A methionine, flanked in sequence by a histidine and an arginine, marks the site addressed here on the phosphocarrier protein HPr from Planctomycetota. Its partner is a 93-residue minibinder that meets it with two helices and the loop between them.

Target sequence: MSAAIQHCVVVVKNPEGLHMRPADKLVRTAASFQCQIELERAGQVADCRSILSLLTLAATQGSELILRAQGPDADQAVQAISHLFESQFDEPSAAPG

Starting binder: SPKDYDVDVDLDKKEILRMRVRRKKTGKEIKIKVDLSDKDDPKMKVKTKGVPIDPQLRFLLNILMAQLKAGYKDVEILKKFLRDLGKEMLSNN

Computed backbone of the complex, before any changes:
């Protein structure tokens, strides 16, 4: 039996985009799962276990990404990471710099 | 892995973040120094041994510098980025 493949579309809502702090939070969250987890932007694929790979996507606010997970806990991984995007990685969206 | 690389990443008392990664088998090395002592003017220097400063390295360094200029301050994430960058650059050579 092949491992389950789960996917969905996520949107970068953070005003500063997928910068180092959200990328690190993605990596830490992905580390708690066993499945392969990837994000794709405009054909470019990033491994969610690699902060360098994620930053190379250069995803800005409004970017739509395809989130893919394959493996034993893929459904839980997709749900957890989708929630990170929906919560804007717990960053204050209106806080002045 | 620790078997393949010598990795040193440290922030000193003068707020200088230094990274050195050396691949044991080849002796190839990358050193990065990030001066964080002036919060408004971060500075970075890069030295390599046996590794070109190619477009990929320049792109990753530009990402790092942009984050520092925007006021990014999480030292532990900066250290992780530098470790991963050093290993990535040396694994391709």
């Amino acid at each position: 039996m092949s491992a389950a493949i789960q996917h969905c579309v996520v949107v970068v809502k953070n005003p500063e985009g997928l910068h180092m702090r959200p990328a690190d939070k993605l990596v830490r969250t992905a580390a708690s799962f066993q499945c392969q987890i990837e994000l794709e932007r405009a054909g470019q694929v990033a491994d969610c276990r690699s902060i360098l790979s994620l930053l190379t996507l250069a995803a800005t606010q409004g970017s739509e990404l395809i989130l893919r997970a394959q493996g034993p806990d893929a459904d839980q991984a997709v749900q957890a990471i989708s929630h990170l995007f929906e919560s804007q990685f717990d960053e204050p969206s209106a806080a002045p710099g | 892995s620790p078997k393949d690389y010598d990795v040193d990443v440290d922030l000193d008392k003068k707020e200088i973040l230094r990274m050195r990664v050396r691949r044991k088998k080849t002796g190839k090395e990358i050193k990065i120094k990030v001066d964080l002592s002036d919060k408004d003017d971060p500075k970075m220097k890069v030295k390599t041994k046996g590794v070109p400063i190619d477009p990929q390295l320049r792109f990753l360094l530009n990402i790092l510098m942009a984050q520092l200029k925007a006021g990014y301050k999480d030292v532990e994430i900066l250290k992780k980025f530098l470790r991963d960058l050093g290993k990535e650059m040396l694994s391709n050579n």

Every structure, gain, loss and tie described here is computed rather than measured. Each mutant is compared with the parent sequence, meaning the best design so far.

## Mutant 1: loop residues

What does Asp40Lys + Pro42Leu do in a binder loop where neither original residue steadily touches HPr?

The predicted effect is neutral, and the parent sequence stays. Neither replacement engages the target, which probably explains the tie.

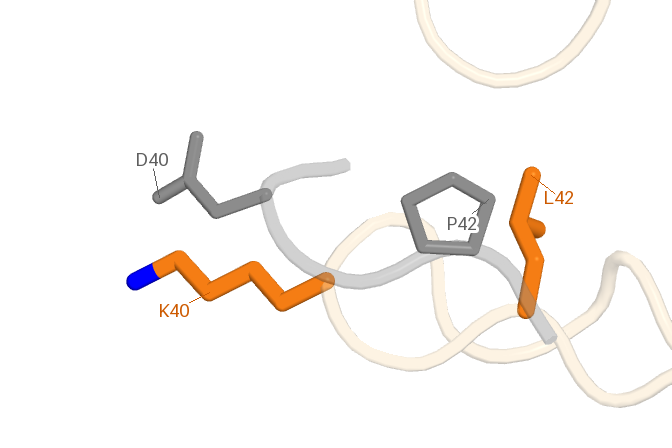
Asp40Lys + Pro42Leu, with old side chains gray and new ones orange; target residues, blue in close-ups, are too distant to appear. Each close-up shows one of several predicted models, with close polar atoms joined by dashes; the text follows the consensus of the predictions, so the two can differ.

## Mutant 2: the second strand

The binder's Glu15 has no lasting target contact, so does removing its side chain with Glu15Gly matter?

The calculation shows no real preference, and the mutation is dropped. Gly15 also lies outside the interface.

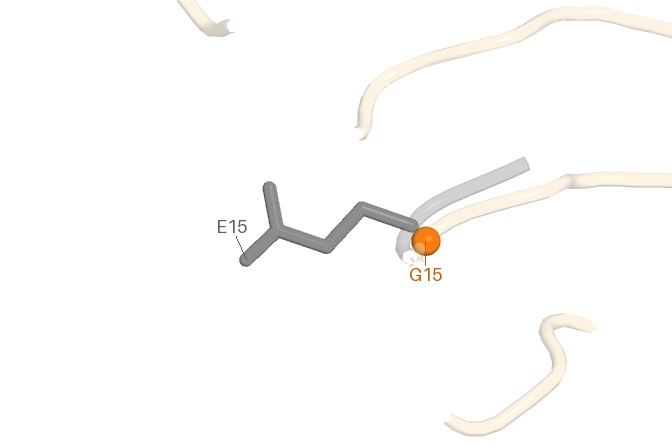
Glu15Gly, with no target residue near enough to draw.

## Mutant 3: both helices

The binder's Leu64, in the first helix, rests on target Met20, while its Ile77 and Glu88, in the second, meet target Asp24 and Leu52. How does Leu64Gly + Ile77Arg + Glu88Lys fare?

It is strongly disfavored by the calculation and discarded. No reliable pose emerges, so new contacts cannot be read. Losing two hydrophobic side chains may undermine packing, but no single mutation can be blamed.

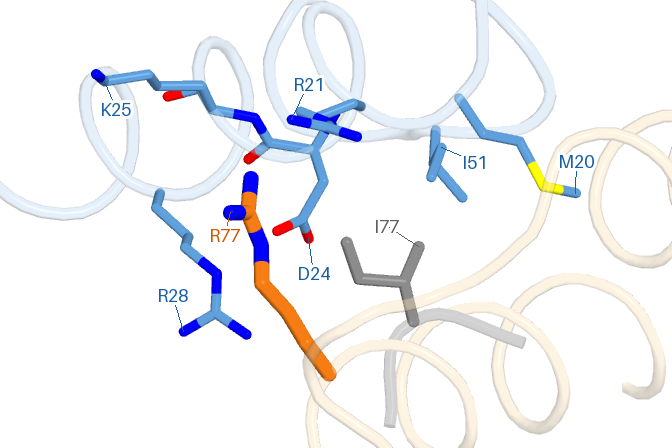
Ile77Arg laid onto the parent's pose, near target Met20, Arg21, Asp24 and Arg28.

## Mutant 4: leucine to phenylalanine

What follows from Asp54Asn + Leu60Phe, when the binder's loop residue Asp54 has no steady partner and its first-helix Leu60 only grazes target Leu52 and Thr56?

The predicted effect is positive, and both mutations enter the parent sequence. Phe60 sits against target Leu52 and Thr56, while Asn54 stays off the interface. The larger ring plausibly fills space that leucine leaves open, although it is not tested alone.

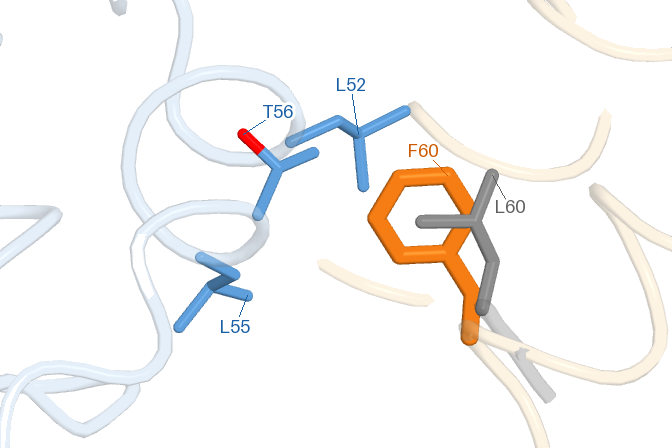
Leu60Phe beside target Leu52, Leu55 and Thr56.

## Mutant 5: a methyl group

Does Ala70Gly matter, given that this alanine late in the binder's first helix makes no stable contact with HPr?

It is expected to enhance affinity and is kept. Gly70 makes no steady contact either, but binder Phe59 gains target Leu55, and binder Tyr72 leaves target Met20. Glycine may let the helix end settle differently; the contacts alone do not explain the gain.

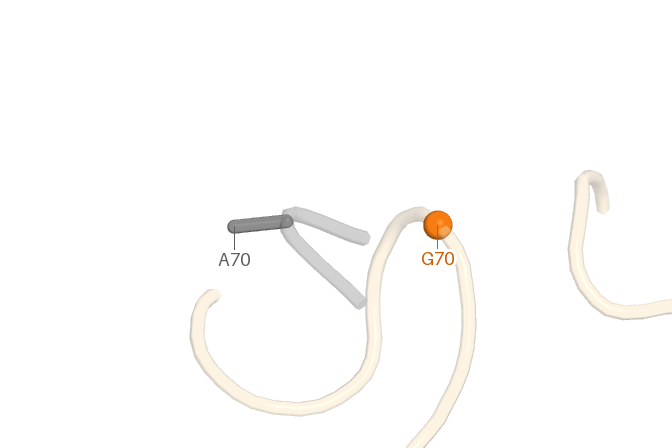
Ala70Gly, with the old binder laid onto the new pose and no target residue in range.

## Mutant 6: into the connecting loop

Binder Gln67, in the first helix, lies on target Met20. In the binder's connecting loop, Lys73 brushes target Arg21 and Asp74 forms a salt bridge with it. What happens with Gln67Asn + Lys73Phe + Asp74Asn?

The mutant underperforms badly in silico and is set aside. Asn67 hydrogen-bonds to target His19 and the Met20 backbone, but Phe73 and Asn74 have no steady partners, and binder Phe59 loses target Leu55. Neutralizing the charge that pairs with Arg21 is a plausible cause.

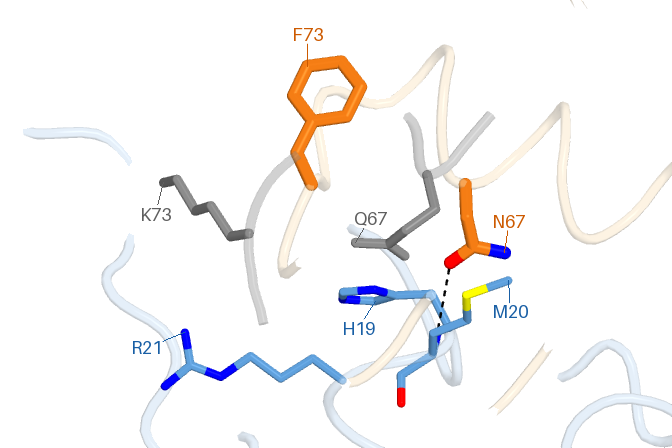
Gln67Asn + Lys73Phe with target His19, Met20 and Arg21.

## Mutant 7: three charged positions

Binder Asp74 pairs with target Arg21. On the binder's second helix, Lys80 skims target Asp24 and Val27, and Asp84 leans on target Leu52. How does Asp74Glu + Lys80Asn + Asp84Trp compare?

Predicted affinity is about unchanged, so the parent sequence stands. Glu74 keeps the salt bridge, Asn80 meets target Ile51, and Trp84 covers target Arg49, Ser50 and Leu52. The first helix both gains and loses contacts, so the changes may offset one another.

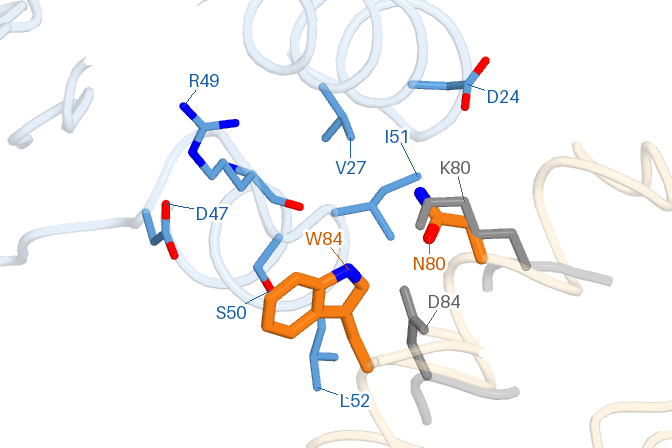
Lys80Asn + Asp84Trp near target Asp24, Arg49, Ser50, Ile51 and Leu52.

## Mutant 8: two acidic residues

With binder Asp74 bridging to target Arg21 and binder Glu88 lying against target Leu52, what does Asp74Glu + Glu88Ile bring?

The predicted effect is strongly negative, and neither mutation is kept. The binder cannot be placed with confidence. Because Glu74 is tolerated in the previous mutant, suspicion falls on Ile88, whose branched side chain may suit this helical position poorly.

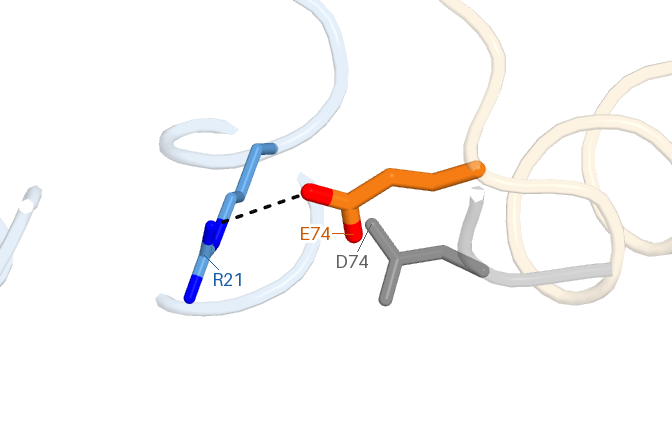
Asp74Glu beside target Arg21.

## Mutant 9: an amide, a ring and a charge

Binder Gln67 touches target Met20, while the binder's Tyr72 in the loop and Lys87 in the second helix now lack steady contacts. What comes of Gln67Asn + Tyr72Phe + Lys87Glu?

The calculation favors it, and all three mutations carry forward. Asn67 lies against target Met20 and hydrogen-bonds to its backbone, Phe72 also reaches Met20, and Glu87 stays free. Binder Lys80 gains a salt bridge to target Asp24, though near the like charge of target Arg28. A closer fit around the methionine may explain the gain, but the credit is shared.

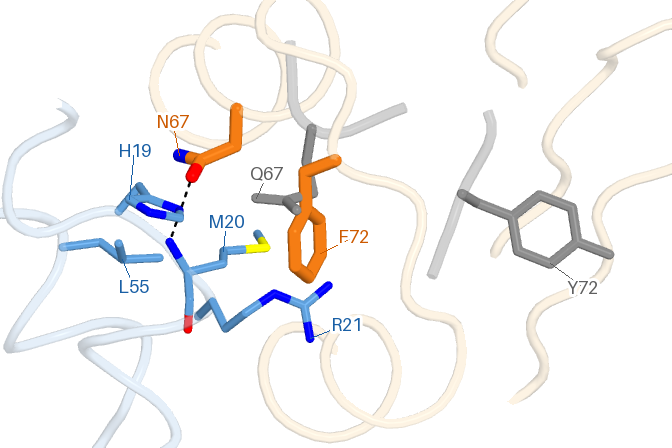
Gln67Asn + Tyr72Phe with target His19, Met20, Arg21 and Leu55.

## Mutant 10: two isoleucines

Binder Ile63, on the first helix, covers target Leu55 and Thr56, and binder Ile77 covers target Met20 and Asp24. What is the effect of Ile63Asn + Ile77Lys?

The pair is expected to reduce affinity sharply and is rejected. No dependable pose results. Although lysine could in principle pair with Asp24, polar side chains probably replace these nonpolar contacts poorly.

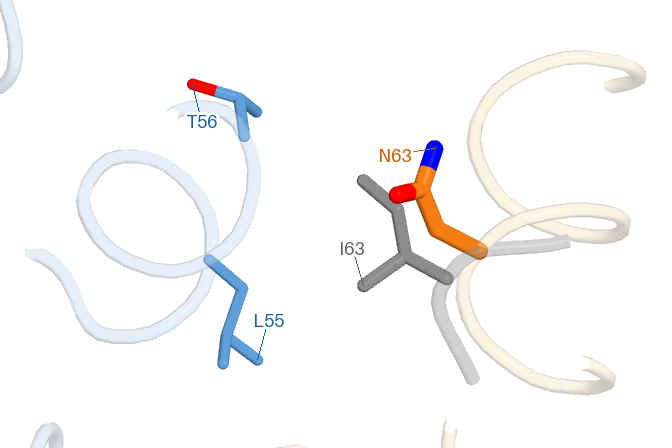
Ile63Asn laid onto the parent's pose, beside target Leu55 and Thr56.

## Mutant 11: smaller side chains

The binder's Phe72 and Ile77 both touch target Met20, and Ile77 also meets target Asp24. How does Phe72Leu + Ile77Ser perform?

It underperforms by a wide margin in silico, leaving the parent sequence in place. Ser77 keeps the same neighbors, but Leu72 disengages. Binder Lys73 finds target Glu16, while binder Asp74 loses target Arg21 and approaches the like-charged target Asp24. Less bulk may let the loop shift unfavorably.

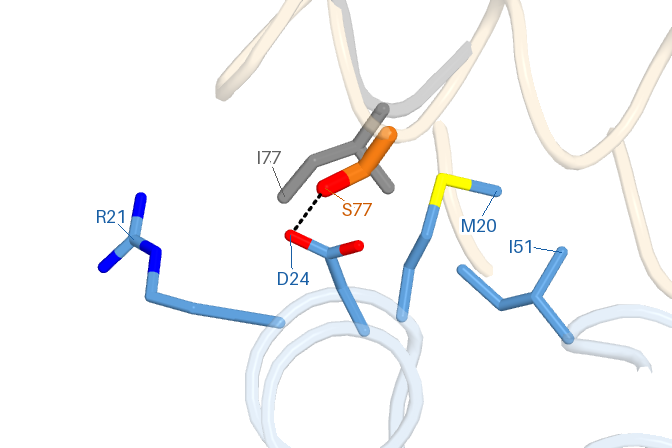
Ile77Ser among target Met20, Arg21, Asp24 and Ile51.

## Mutant 12: nonpolar replacements

What about Leu64Met + Lys80Leu, where binder Leu64 only just reaches target Met20 and binder Lys80 pairs with target Asp24 near Arg28?

The calculation strongly disfavors it, and it is dropped. Met64 remains marginal, and Leu80 merely brushes Asp24. Other contacts vanish too, including binder Leu78 against target Met20 and the hydrogen bond from binder Asp84 to target Ser50. The lost salt bridge may outweigh any relief from repulsion.

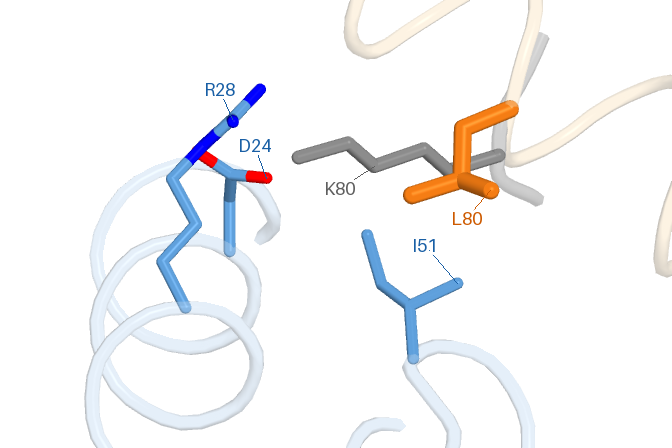
Lys80Leu with target Asp24, Arg28 and Ile51.

## Mutant 13: a hydroxyl and an alanine

Binder Phe72 rests on target Met20, and binder Glu88 on target Leu52. Where does Phe72Tyr + Glu88Ala lead?

A large drop in affinity is predicted, so the parent sequence is retained. Tyr72 spreads over target His19, Met20 and Arg21, and Ala88 hardly reaches Leu52. Binder Asp74 loses its bridge to Arg21, and binder Ile63 loses target Thr56. These indirect losses may matter more than the ring's added contacts.

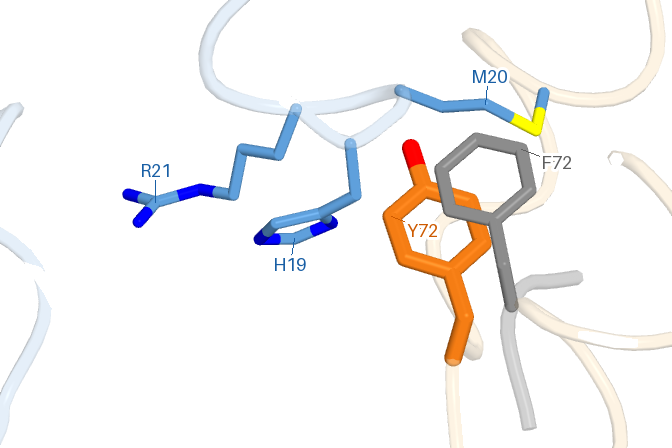
Phe72Tyr beside target His19, Met20 and Arg21.

## Mutant 14: near the chain's end

Ser91, late in the binder's second helix, has no regular contact with HPr. Does Ser91Asn change anything?

The two sequences are about level in silico, and serine stays. Asparagine likewise finds no partner, consistent with a position beyond the interface.

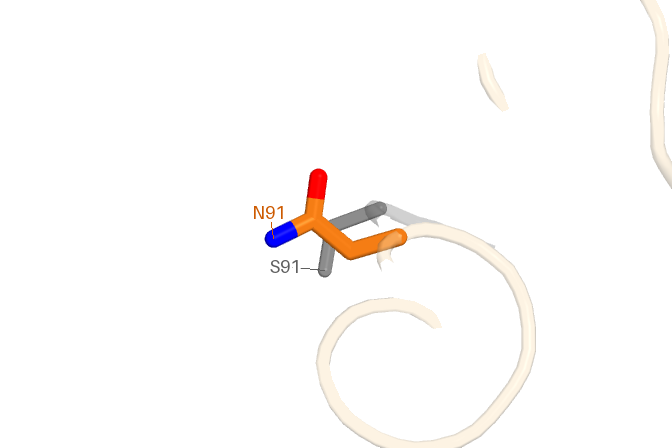
Ser91Asn, with no target residue close enough to show.

## Mutant 15: removing two charges

Binder Lys73 currently has no steady partner, while binder Glu88 lies on target Leu52. How does Lys73Phe + Glu88Ala turn out?

It outperforms the parent sequence in silico and replaces it. The Phe73 backbone hydrogen-bonds to target Arg21, and Ala88 only grazes Leu52. Binder Phe72 moves from target Met20 to Glu16 and His19, and binder Ile77 gains target Arg21. Since the new bond uses the backbone, the ring may act by reshaping the loop. Both mutations appear earlier in disfavored mutants, so the accompanying changes evidently matter.

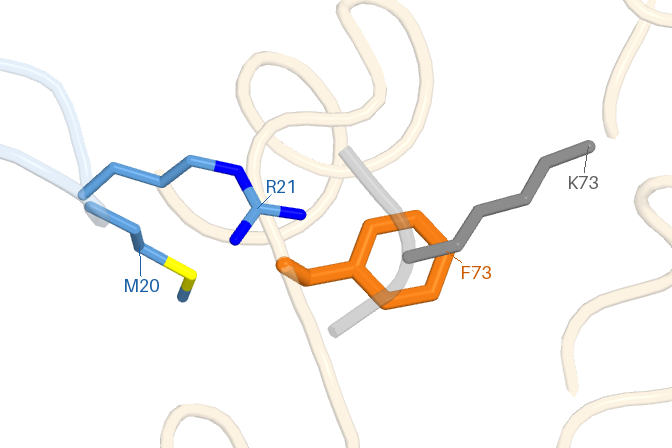
Lys73Phe with target Met20 and Arg21.

## Mutant 16: two aromatic rings

Binder Phe72 contacts target Glu16 and His19, and binder Phe81, on the second helix, spans target Met20, Leu52 and Leu55. What does Phe72Ile + Phe81Met do?

Its predicted effect is large and negative, and it is not adopted. Ile72 only skims target Met20 and Arg21, Met81 trades Leu52 for target Ile51, and binder Phe73 loses its backbone hydrogen bond. Despite new contacts elsewhere, aliphatic side chains may fail to reproduce the fit of one or both flat rings.

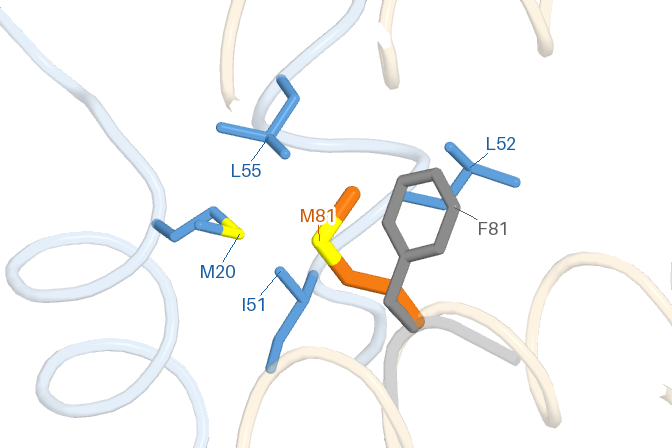
Phe81Met among target Met20, Ile51, Leu52 and Leu55.

## Mutant 17: size and charge

Binder Ile63 sits on target Leu55 and Thr56, and binder Asp74 pairs with target Arg21. What results from Ile63Ala + Asp74Asn?

This combination is expected to reduce affinity greatly and is discarded. Neither new residue holds a target contact. The binder also loses the Phe73 bond to Arg21 and the Lys80 bridge to target Asp24. Lost packing and lost charge pairing probably both contribute.

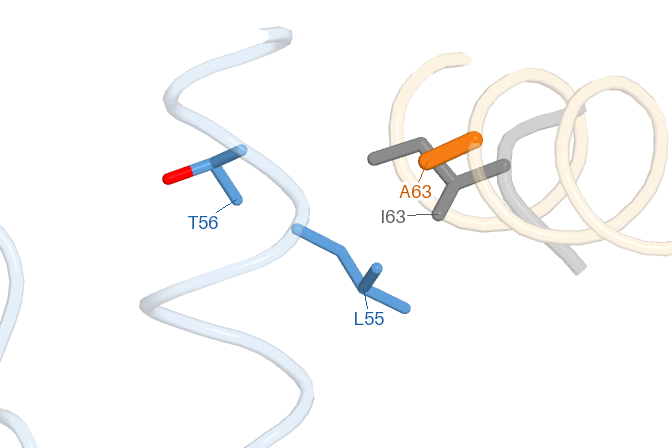
Ile63Ala beside target Leu55 and Thr56.

## Mutant 18: first helix and loop

In the binder, Phe59 meets target Thr56, Ile63 meets target Leu55 and Thr56, and the Phe73 backbone bonds to target Arg21. How does Phe59Tyr + Ile63Leu + Phe73Gln fare?

It is heavily disfavored by the calculation, and the parent sequence remains. Tyr59 keeps Thr56, but Leu63 holds only Leu55, Gln73 disengages, and binder Asp84 loses target Ser50. Altered helix packing or loop shape could be responsible.

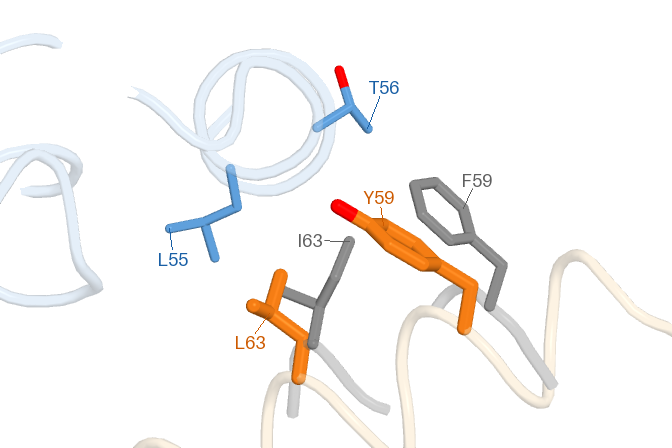
Phe59Tyr + Ile63Leu with target Leu55 and Thr56.

## What HPr asks of a binder

The best design overall is mutant 15, which far outperforms the starting binder in silico and has a confidently predicted interface. It carries Asp54Asn + Leu60Phe + Gln67Asn + Ala70Gly + Tyr72Phe + Lys73Phe + Lys87Glu + Glu88Ala.

Final binder: SPKDYDVDVDLDKKEILRMRVRRKKTGKEIKIKVDLSDKDDPKMKVKTKGVPINPQLRFFLNILMANLKGGFFDVEILKKFLRDLGEAMLSNN

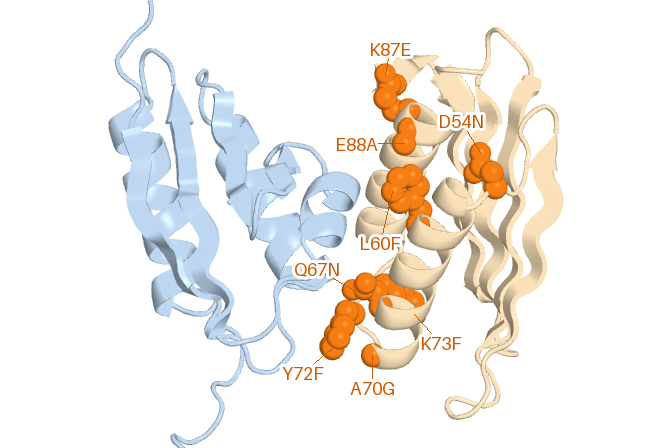
The final complex, with the target pale blue, the binder pale orange and side chains that differ from the start as orange spheres.

The predictions favor broad hydrophobic cover. The binder's Phe59, Phe60 and Ile63 share the target patch of Leu52, Leu55 and Thr56, its Ile77 and Leu78 flank target Met20, and its Phe81 links the two areas. A short amide, binder Asn67, reaches the methionine's backbone.

Around this core, they favor matched polar partners: an acid at binder position 74 for target Arg21, binder Lys80 for target Asp24, and binder Asp84 for target Ser50 and the adjoining backbone, although a mutant carrying Asn80 and Trp84 ties with its parent. In and just before the connecting loop, the preferred binder has Gly70, Phe72 against target Glu16 and His19, and Phe73 offering its backbone to target Arg21.

The changes to avoid, all inferred from combined mutations, are small or polar residues at binder positions 63 and 77, loss of the phenylalanines at 72 and 81, and anything that breaks the salt bridge to target Arg21, whose loss repeatedly accompanies a steep fall in predicted affinity.